# Design review: a nanobody against the ribosomal silencing factor RsfS

The target is the ribosomal silencing factor RsfS from Planctomycetota, possibly one domain of the full protein. RsfS proteins bind the large ribosomal subunit and hinder its joining with the small one. Structures and outcomes here are all computed, and no experiment stands behind them.

Target sequence: MVEKQVMDNKEFAFEAAKIAAGLNCTDVKVVDLRGKSPATEFFVIATSTSARQSRTVADDIDDFAEEAGHARYGRAGYDIGRWILLDYVDVVVHVFDAESRDYYQLESLWGDAKEYAVAE

The site is a largely nonpolar surface on the target. F43, A76, W83, L85 and V92 come from strands, L106 and L109 from a helix, and W110 from a loop. Charged and polar groups lie among and around them, including K36, R82, D87, H94 and E99.

The binder is a nanobody of 119 residues, numbered sequentially along the chain.

Starting sequence: QVQLVESGGGLVQAGGSLRLSCAASGIIDSIFPTGWYRQAPGKERELVAGIFSVGSLAYYADSVKGRFTISRDNAKNTVYLQMNSLKPEDTAVYYCAAAVEEDPLDPYWGQGTQVTVSS

Folding the sequences together gives this model.
Amino acid sequence: MVEKQVMDNKEFAFEAAKIAAGLNCTDVKVVDLRGKSPATEFFVIATSTSARQSRTVADDIDDFAEEAGHARYGRAGYDIGRWILLDYVDVVVHVFDAESRDYYQLESLWGDAKEYAVAE
Amino acid sequence: QVQLVESGGGLVQAGGSLRLSCAASGIIDSIFPTGWYRQAPGKERELVAGIFSVGSLAYYADSVKGRFTISRDNAKNTVYLQMNSLKPEDTAVYYCAAAVEEDPLDPYWGQGTQVTVSS
């Protein structure tokens, strides 16, 4: 009867955000997209100060996701590290450098979605 | 290498509709979004709508919400912008842009298609 439990999507999004904040990312947010799109439920958005930091954040989040039962569907931008996207289907993680964060402003485009700022 | 070709622009009366297409001519295996932007004479280029390649997650500028719909046909590697209830202030050159992982601040751009809405 006991099976491997998959962490709830909201809980997973918040834990991923805490990992980013704990690795000194700034402006870390969870955006609740439930009811706004059928494609995904949450974005996690964080700003890093270097490509190396971005890759470390992505690696730690991906390691946590595996333990939490959230398989990664896709990854983009890892090598360049200006915008790393980790797609877990119902949760999508965005790790930006500051310039790319300002250019795309993803969280502003769903202005009526609930946002949660996440501190370490 | 990706090239983007817009089509579907033209002249239309206020209240009318147009459908823009953005066909990509290369292999796109990025999960980064494709978007529509517009630029009216004397104005800065502004976002109109975007869509992520994974799924159907779409987003819109406030000025077009409820009037414009962005969609993607993955089999045709094409992104569409359905523009309804057009207003004279929608007059602009409309550009398709696809974000890329090589440099997110230097997306691929199409050459643009003119949309003119007469009053």

In the starting model, CDR1 residues I31, F32 and P33 lay near the target's A76 and W83. From CDR2, F52 packed among F43, L85, H94 and L106, while L57 and Y59 covered W110. CDR3 reached the target's R82, G77, Y103 and Y104 through E101, D103, P104 and L105. This design was the first incumbent, and each trial below was compared with the incumbent of its moment.

Trial 1 made the mutation P33L in CDR1. It was predicted to be tolerated, with no clear change, and the incumbent stayed. P33 had packed on the target's W83; L33 kept that contact and added Y104. Nearby, I31 let go of G74, R75 and A76. The gain and the losses may have roughly cancelled.

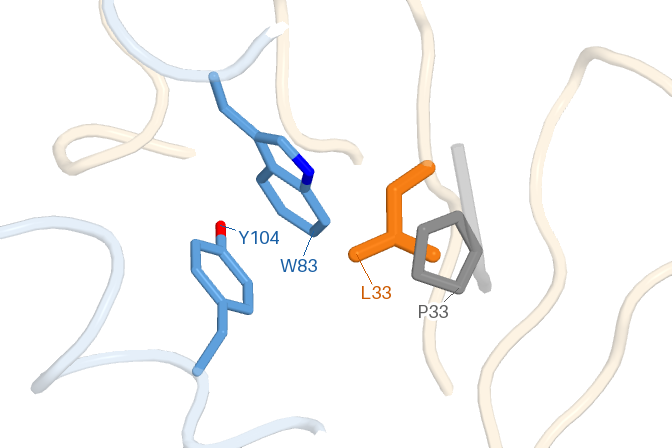
Close-up of P33L near target residues W83 and Y104, with the old side chain in gray, the new one in orange and the target in blue. The close-ups each come from a single predicted structure, whose polar contacts are dashed; a bond that most other predictions lack is treated as absent in the text.

Trial 2 made the mutation E102V in CDR3. It was computed to be unfavorable, so the incumbent stayed. E102 sat at the rim, only grazing the target's I80, and V102 did the same. The binder's L47 also lost its packing on L109. Valine is shorter than glutamate, and the lost reach may have mattered, though the contacts at this position do not show it.

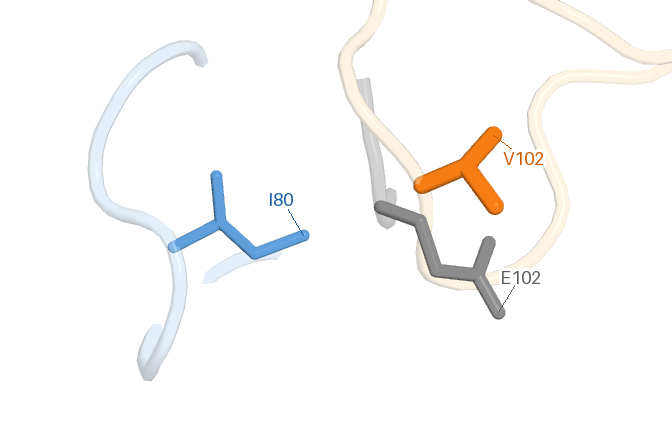
Close-up of E102V near target residue I80.

Trial 3 returned to that position with E102D. The modelled interaction got weaker, and the incumbent was kept. Aspartate preserves the negative charge of glutamate but is shorter, and the model no longer placed the binder reliably. Since the charge was unchanged, side-chain length is the likelier issue.

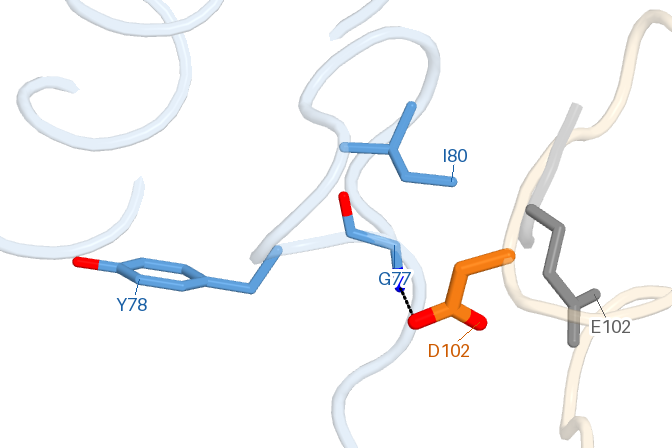
Close-up of E102D near target residues G77, Y78 and I80.

Trial 4 combined I31W/F32V in CDR1 with V54N in CDR2. The set was predicted to be severely damaging and was dropped. I31 had packed on the target's G74, R75, A76 and L85, F32 on A76, G77 and W83, and V54 on Y73 and D87. No dependable pose remained. Replacing an aromatic ring with valine and a nonpolar side chain with a polar one probably hurt, but the three effects cannot be separated.

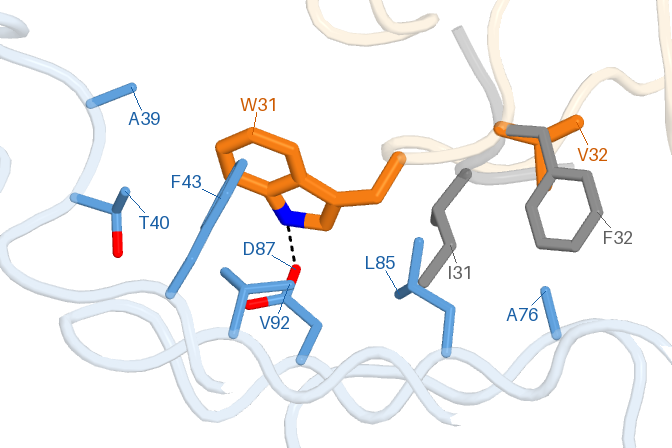
Close-up of I31W and F32V near target residues A39, T40, F43, A76, L85, D87 and V92.

Trial 5 made the single mutation P104A in CDR3. Predicted affinity fell sharply, and the incumbent stayed. P104 had packed on the target's R82 and W83, and its backbone had hydrogen-bonded to the target's Y104. With A104 the pose could not be trusted. Alanine is probably too small to fill the space against W83.

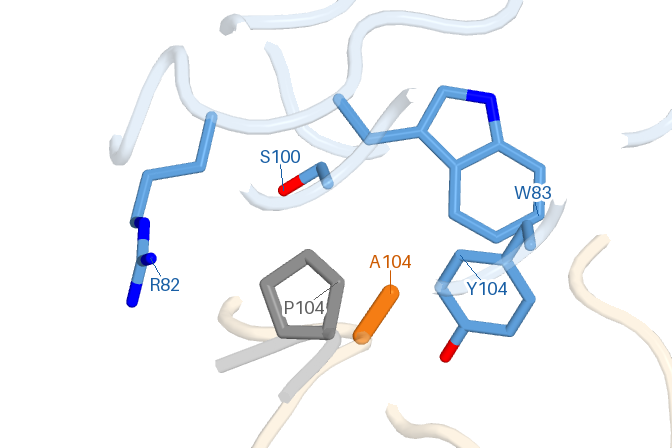
Close-up of P104A near target residues R82, W83, S100 and Y104.

Trial 6 made the mutation E102W. It was predicted to be tolerated, about level with the incumbent, which stayed in place. W102 still met only the edge of the target's I80, while L47 lost L109 and A99 lost Y104. A large side chain here seems acceptable where the shorter valine and aspartate were not, which again points to size or reach rather than charge.

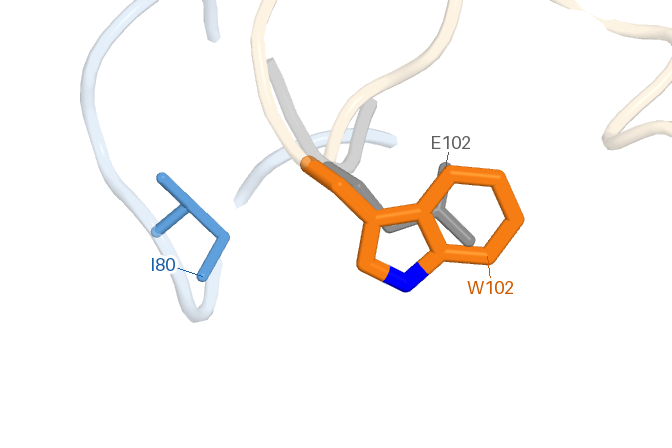
Close-up of E102W near target residue I80.

Trial 7 made the mutation P33V. The modelled interaction was essentially unchanged, so the incumbent held. V33 kept the packing on the target's W83, and V54 gained L85 as I31 lost G74, R75 and A76. As with leucine, a nonpolar side chain seems able to stand in for proline here.

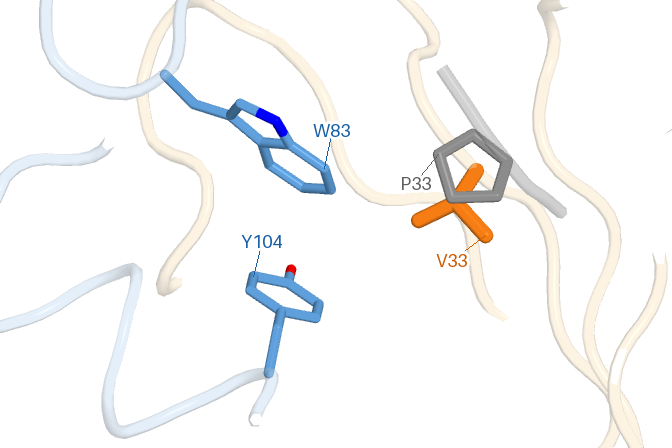
Close-up of P33V near target residues W83 and Y104.

Trial 8 combined F52L/G55L/Y59V, all around CDR2. Together they were computed to be highly unfavorable, and none was kept. F52 had packed on the target's F43, L85, H94 and L106, Y59 on L109 and W110, and G55 had only skirted A39. The model lost its reliable placement. Two aromatic rings disappeared at once, a plausible cause, but the trial does not isolate either one.

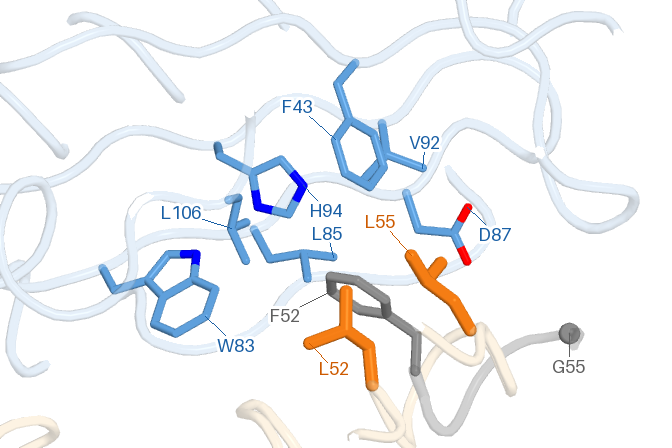
Close-up of F52L and G55L near target residues F43, W83, L85, D87, V92, H94 and L106.

Trial 9 combined F32W/F52H/Y59R. Predicted affinity again decreased greatly, and the incumbent stayed. The two CDR2 changes put more polar side chains against the target's F43, L106, L109 and W110, where phenylalanine and tyrosine had packed. That mismatch may explain the lost pose, though the share of each mutation is unknown.

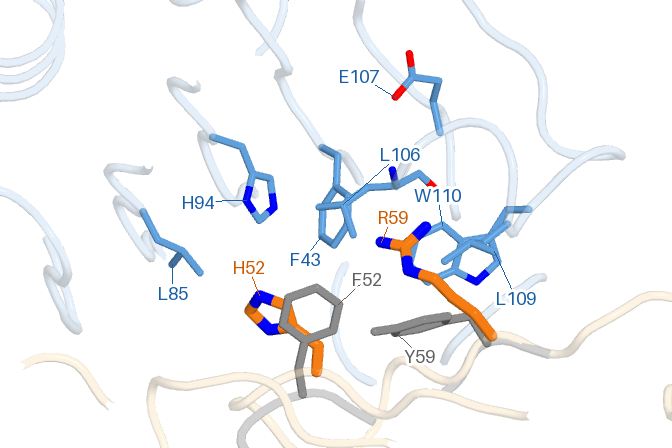
Close-up of F52H and Y59R, laid onto the earlier design's pose, near target residues F43, L85, H94, L106, E107, L109 and W110.

Trial 10 combined F32Y/P33L in CDR1 with P104V in CDR3. The set was predicted to be strongly advantageous, and all three mutations were carried forward in a new incumbent. Y32 kept its packing on the target's A76 and W83, added L85, and its side chain hydrogen-bonded to the backbone of W83. V104 packed on W83 and Y104 and kept its backbone hydrogen bond to Y104. L33 only brushed W83. The added hydroxyl of tyrosine is a likely contributor, but F32Y and P104V were not tested apart; P33L alone had made no clear difference.

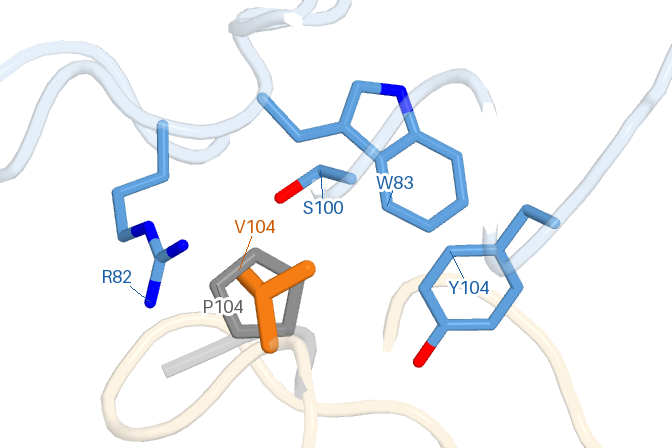
Close-up of P104V near target residues R82, W83, S100 and Y104.

Trial 11 combined Y32W/V54R/A58L. The modelled interaction became far weaker, and the incumbent was retained. Y32 had held the target's A76, W83 and L85, V54 had packed on L85 and D87, and A58 lay at the margin of W110. No credible pose survived. Tryptophan lacks tyrosine's hydroxyl, and arginine brings a charge beside L85; either could have contributed.

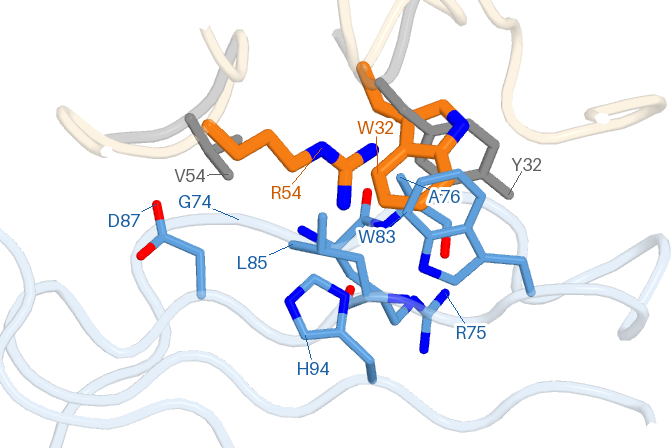
Close-up of Y32W and V54R, laid onto the earlier design's pose, near target residues G74, R75, A76, W83, L85, D87 and H94.

Trial 12 combined Y32V/L33I/L57T. It was predicted to be very damaging, so the incumbent stayed. V32 kept only W83 and lost the side-chain hydrogen bond. T57 gained a hydrogen bond to the target's T40 but gave up S37 and W110. The new contacts, including a salt bridge from the binder's D103 to R82, did not make up for this. Loss of nonpolar and aromatic surface is a reasonable reading, with the blame undivided.

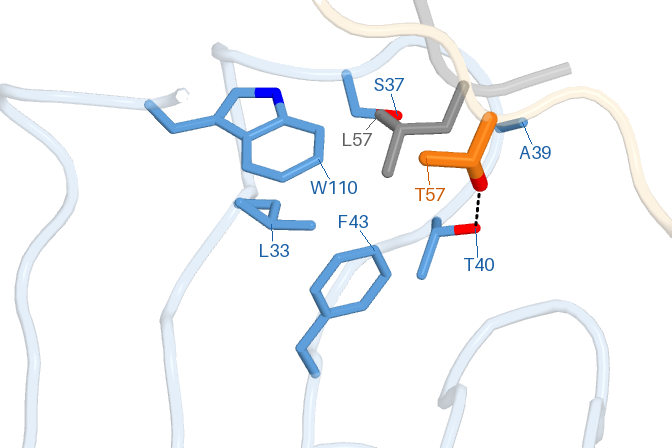
Close-up of L57T near target residues L33, S37, A39, T40, F43 and W110.

Trial 13 made the single mutation D103S in CDR3. It was predicted to be advantageous, and S103 was carried forward in a new incumbent. In this background neither D103 nor S103 held a steady contact with the target. The contacts therefore do not explain the gain.

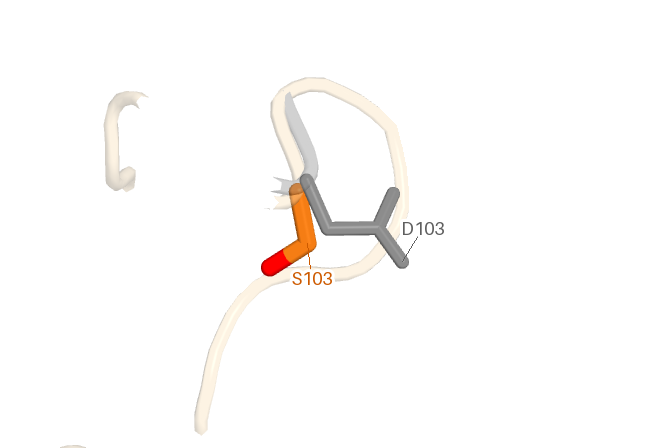
Close-up of D103S, where no target residue is close enough to be drawn.

Trial 14 made the single mutation Y59R in CDR2. Predicted affinity dropped steeply, and the incumbent stayed. R59 still packed on the target's L109 and W110, but F52 moved off W110 and the backbone hydrogen bond from A58 to W110 was lost. A charged, non-aromatic side chain is probably a poor replacement for tyrosine on this nonpolar patch.

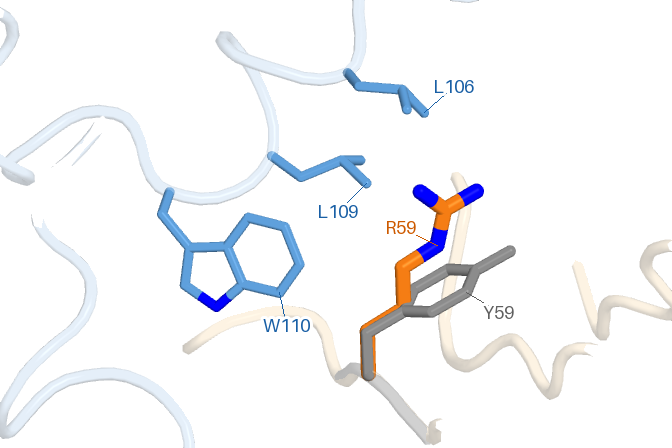
Close-up of Y59R, with the old binder laid onto the new pose, near target residues L106, L109 and W110.

Trial 15 combined Y32L/L33M/A99M. It was computed to be highly unfavorable, and nothing was carried forward. L32 still packed on the target's A76 and W83 but lost L85 and the hydrogen bond to the backbone of W83. M33 packed on W83, and M99 stayed on Y104. The missing tyrosine ring and hydroxyl offer a likely explanation, though the three mutations were not separated.

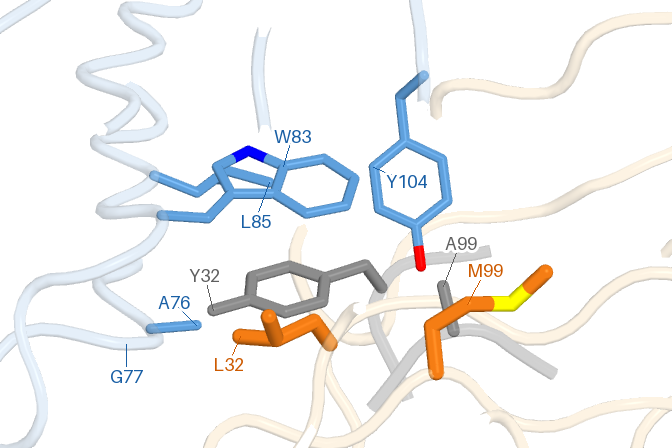
Close-up of Y32L and A99M near target residues A76, G77, W83, L85 and Y104.

Trial 16 made the single mutation F52R. It was predicted to be severely damaging, and the incumbent stayed. F52 had packed on the target's F43, L106, L109 and W110; with R52 the model gave no dependable placement. A positive charge among these nonpolar side chains is the probable problem.

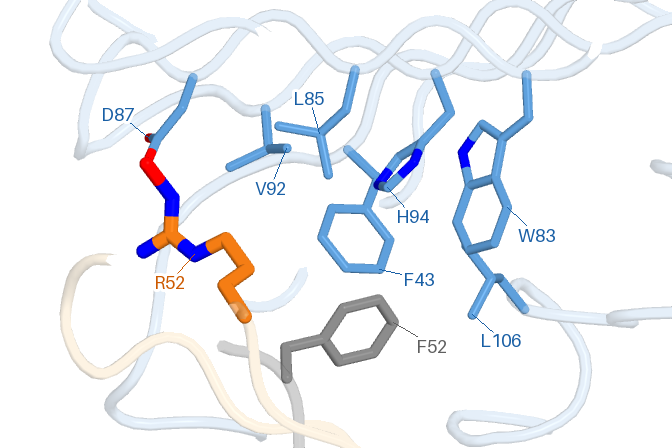
Close-up of F52R near target residues F43, W83, L85, D87, V92, H94 and L106.

Trial 17 combined Y32F/S103G/V104I. The modelled interaction got weaker, and the incumbent was kept. F32 still packed on the target's A76, W83 and L85 and added G77, but the side-chain hydrogen bond to W83 was gone. I104 kept its backbone hydrogen bond to Y104 while losing W83. The missing hydroxyl may have contributed; the trial cannot single it out.

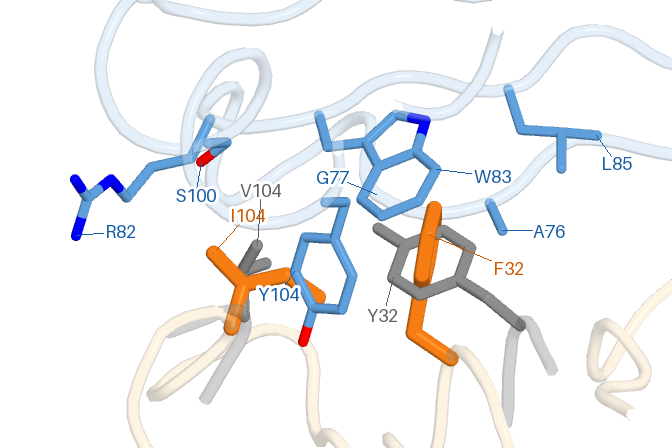
Close-up of Y32F and V104I near target residues A76, G77, R82, W83, L85, S100 and Y104.

The best design overall was the incumbent set in trial 13, which carries F32Y/P33L/D103S/P104V. It is predicted to bind far more strongly than the starting design.

Final sequence: QVQLVESGGGLVQAGGSLRLSCAASGIIDSIYLTGWYRQAPGKERELVAGIFSVGSLAYYADSVKGRFTISRDNAKNTVYLQMNSLKPEDTAVYYCAAAVEESVLDPYWGQGTQVTVSS

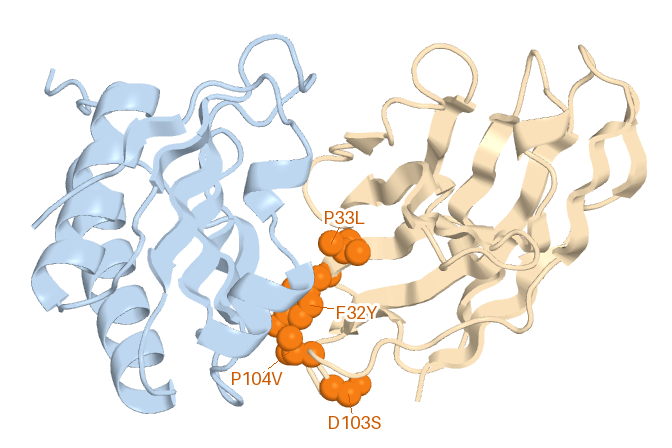
The whole final complex, with the target in pale blue, the binder in pale orange and the side chains that differ from the start as orange spheres.

What this target wants, according to the predictions, is a nonpolar, partly aromatic binder surface. The clearest evidence concerns CDR2: F52 and Y59 cover the target's F43, L106, L109 and W110, and arginine at either position was strongly unfavorable by itself. The predictions favor keeping aromatic rings there.

At position 32, they favor tyrosine, which packs on A76, W83 and L85 and also hydrogen-bonds to the backbone of W83. This lesson is less certain, because every change there came with others. Position 104 seems to need a nonpolar side chain of some bulk: alanine failed alone, while valine belongs to the best design. Isoleucine appeared only in a weaker combination.

L57 and V54 also support the nonpolar surface, and their replacements appeared only in failed combinations, so keeping them is the cautious choice. E101, which hydrogen-bonds to the backbone of G77, and L105, which packs near R82, E99 and Y103, were never varied and are best retained.

Other positions allow more freedom. Position 33 accepted leucine or valine in place of proline. At 102, glutamate and tryptophan were about equal, but the shorter valine and aspartate were worse. At 103, serine was favored over aspartate for reasons the contacts do not reveal. Above all, the predictions advise against placing charge on the patch around L109 and W110, or trading its aromatic partners for smaller side chains.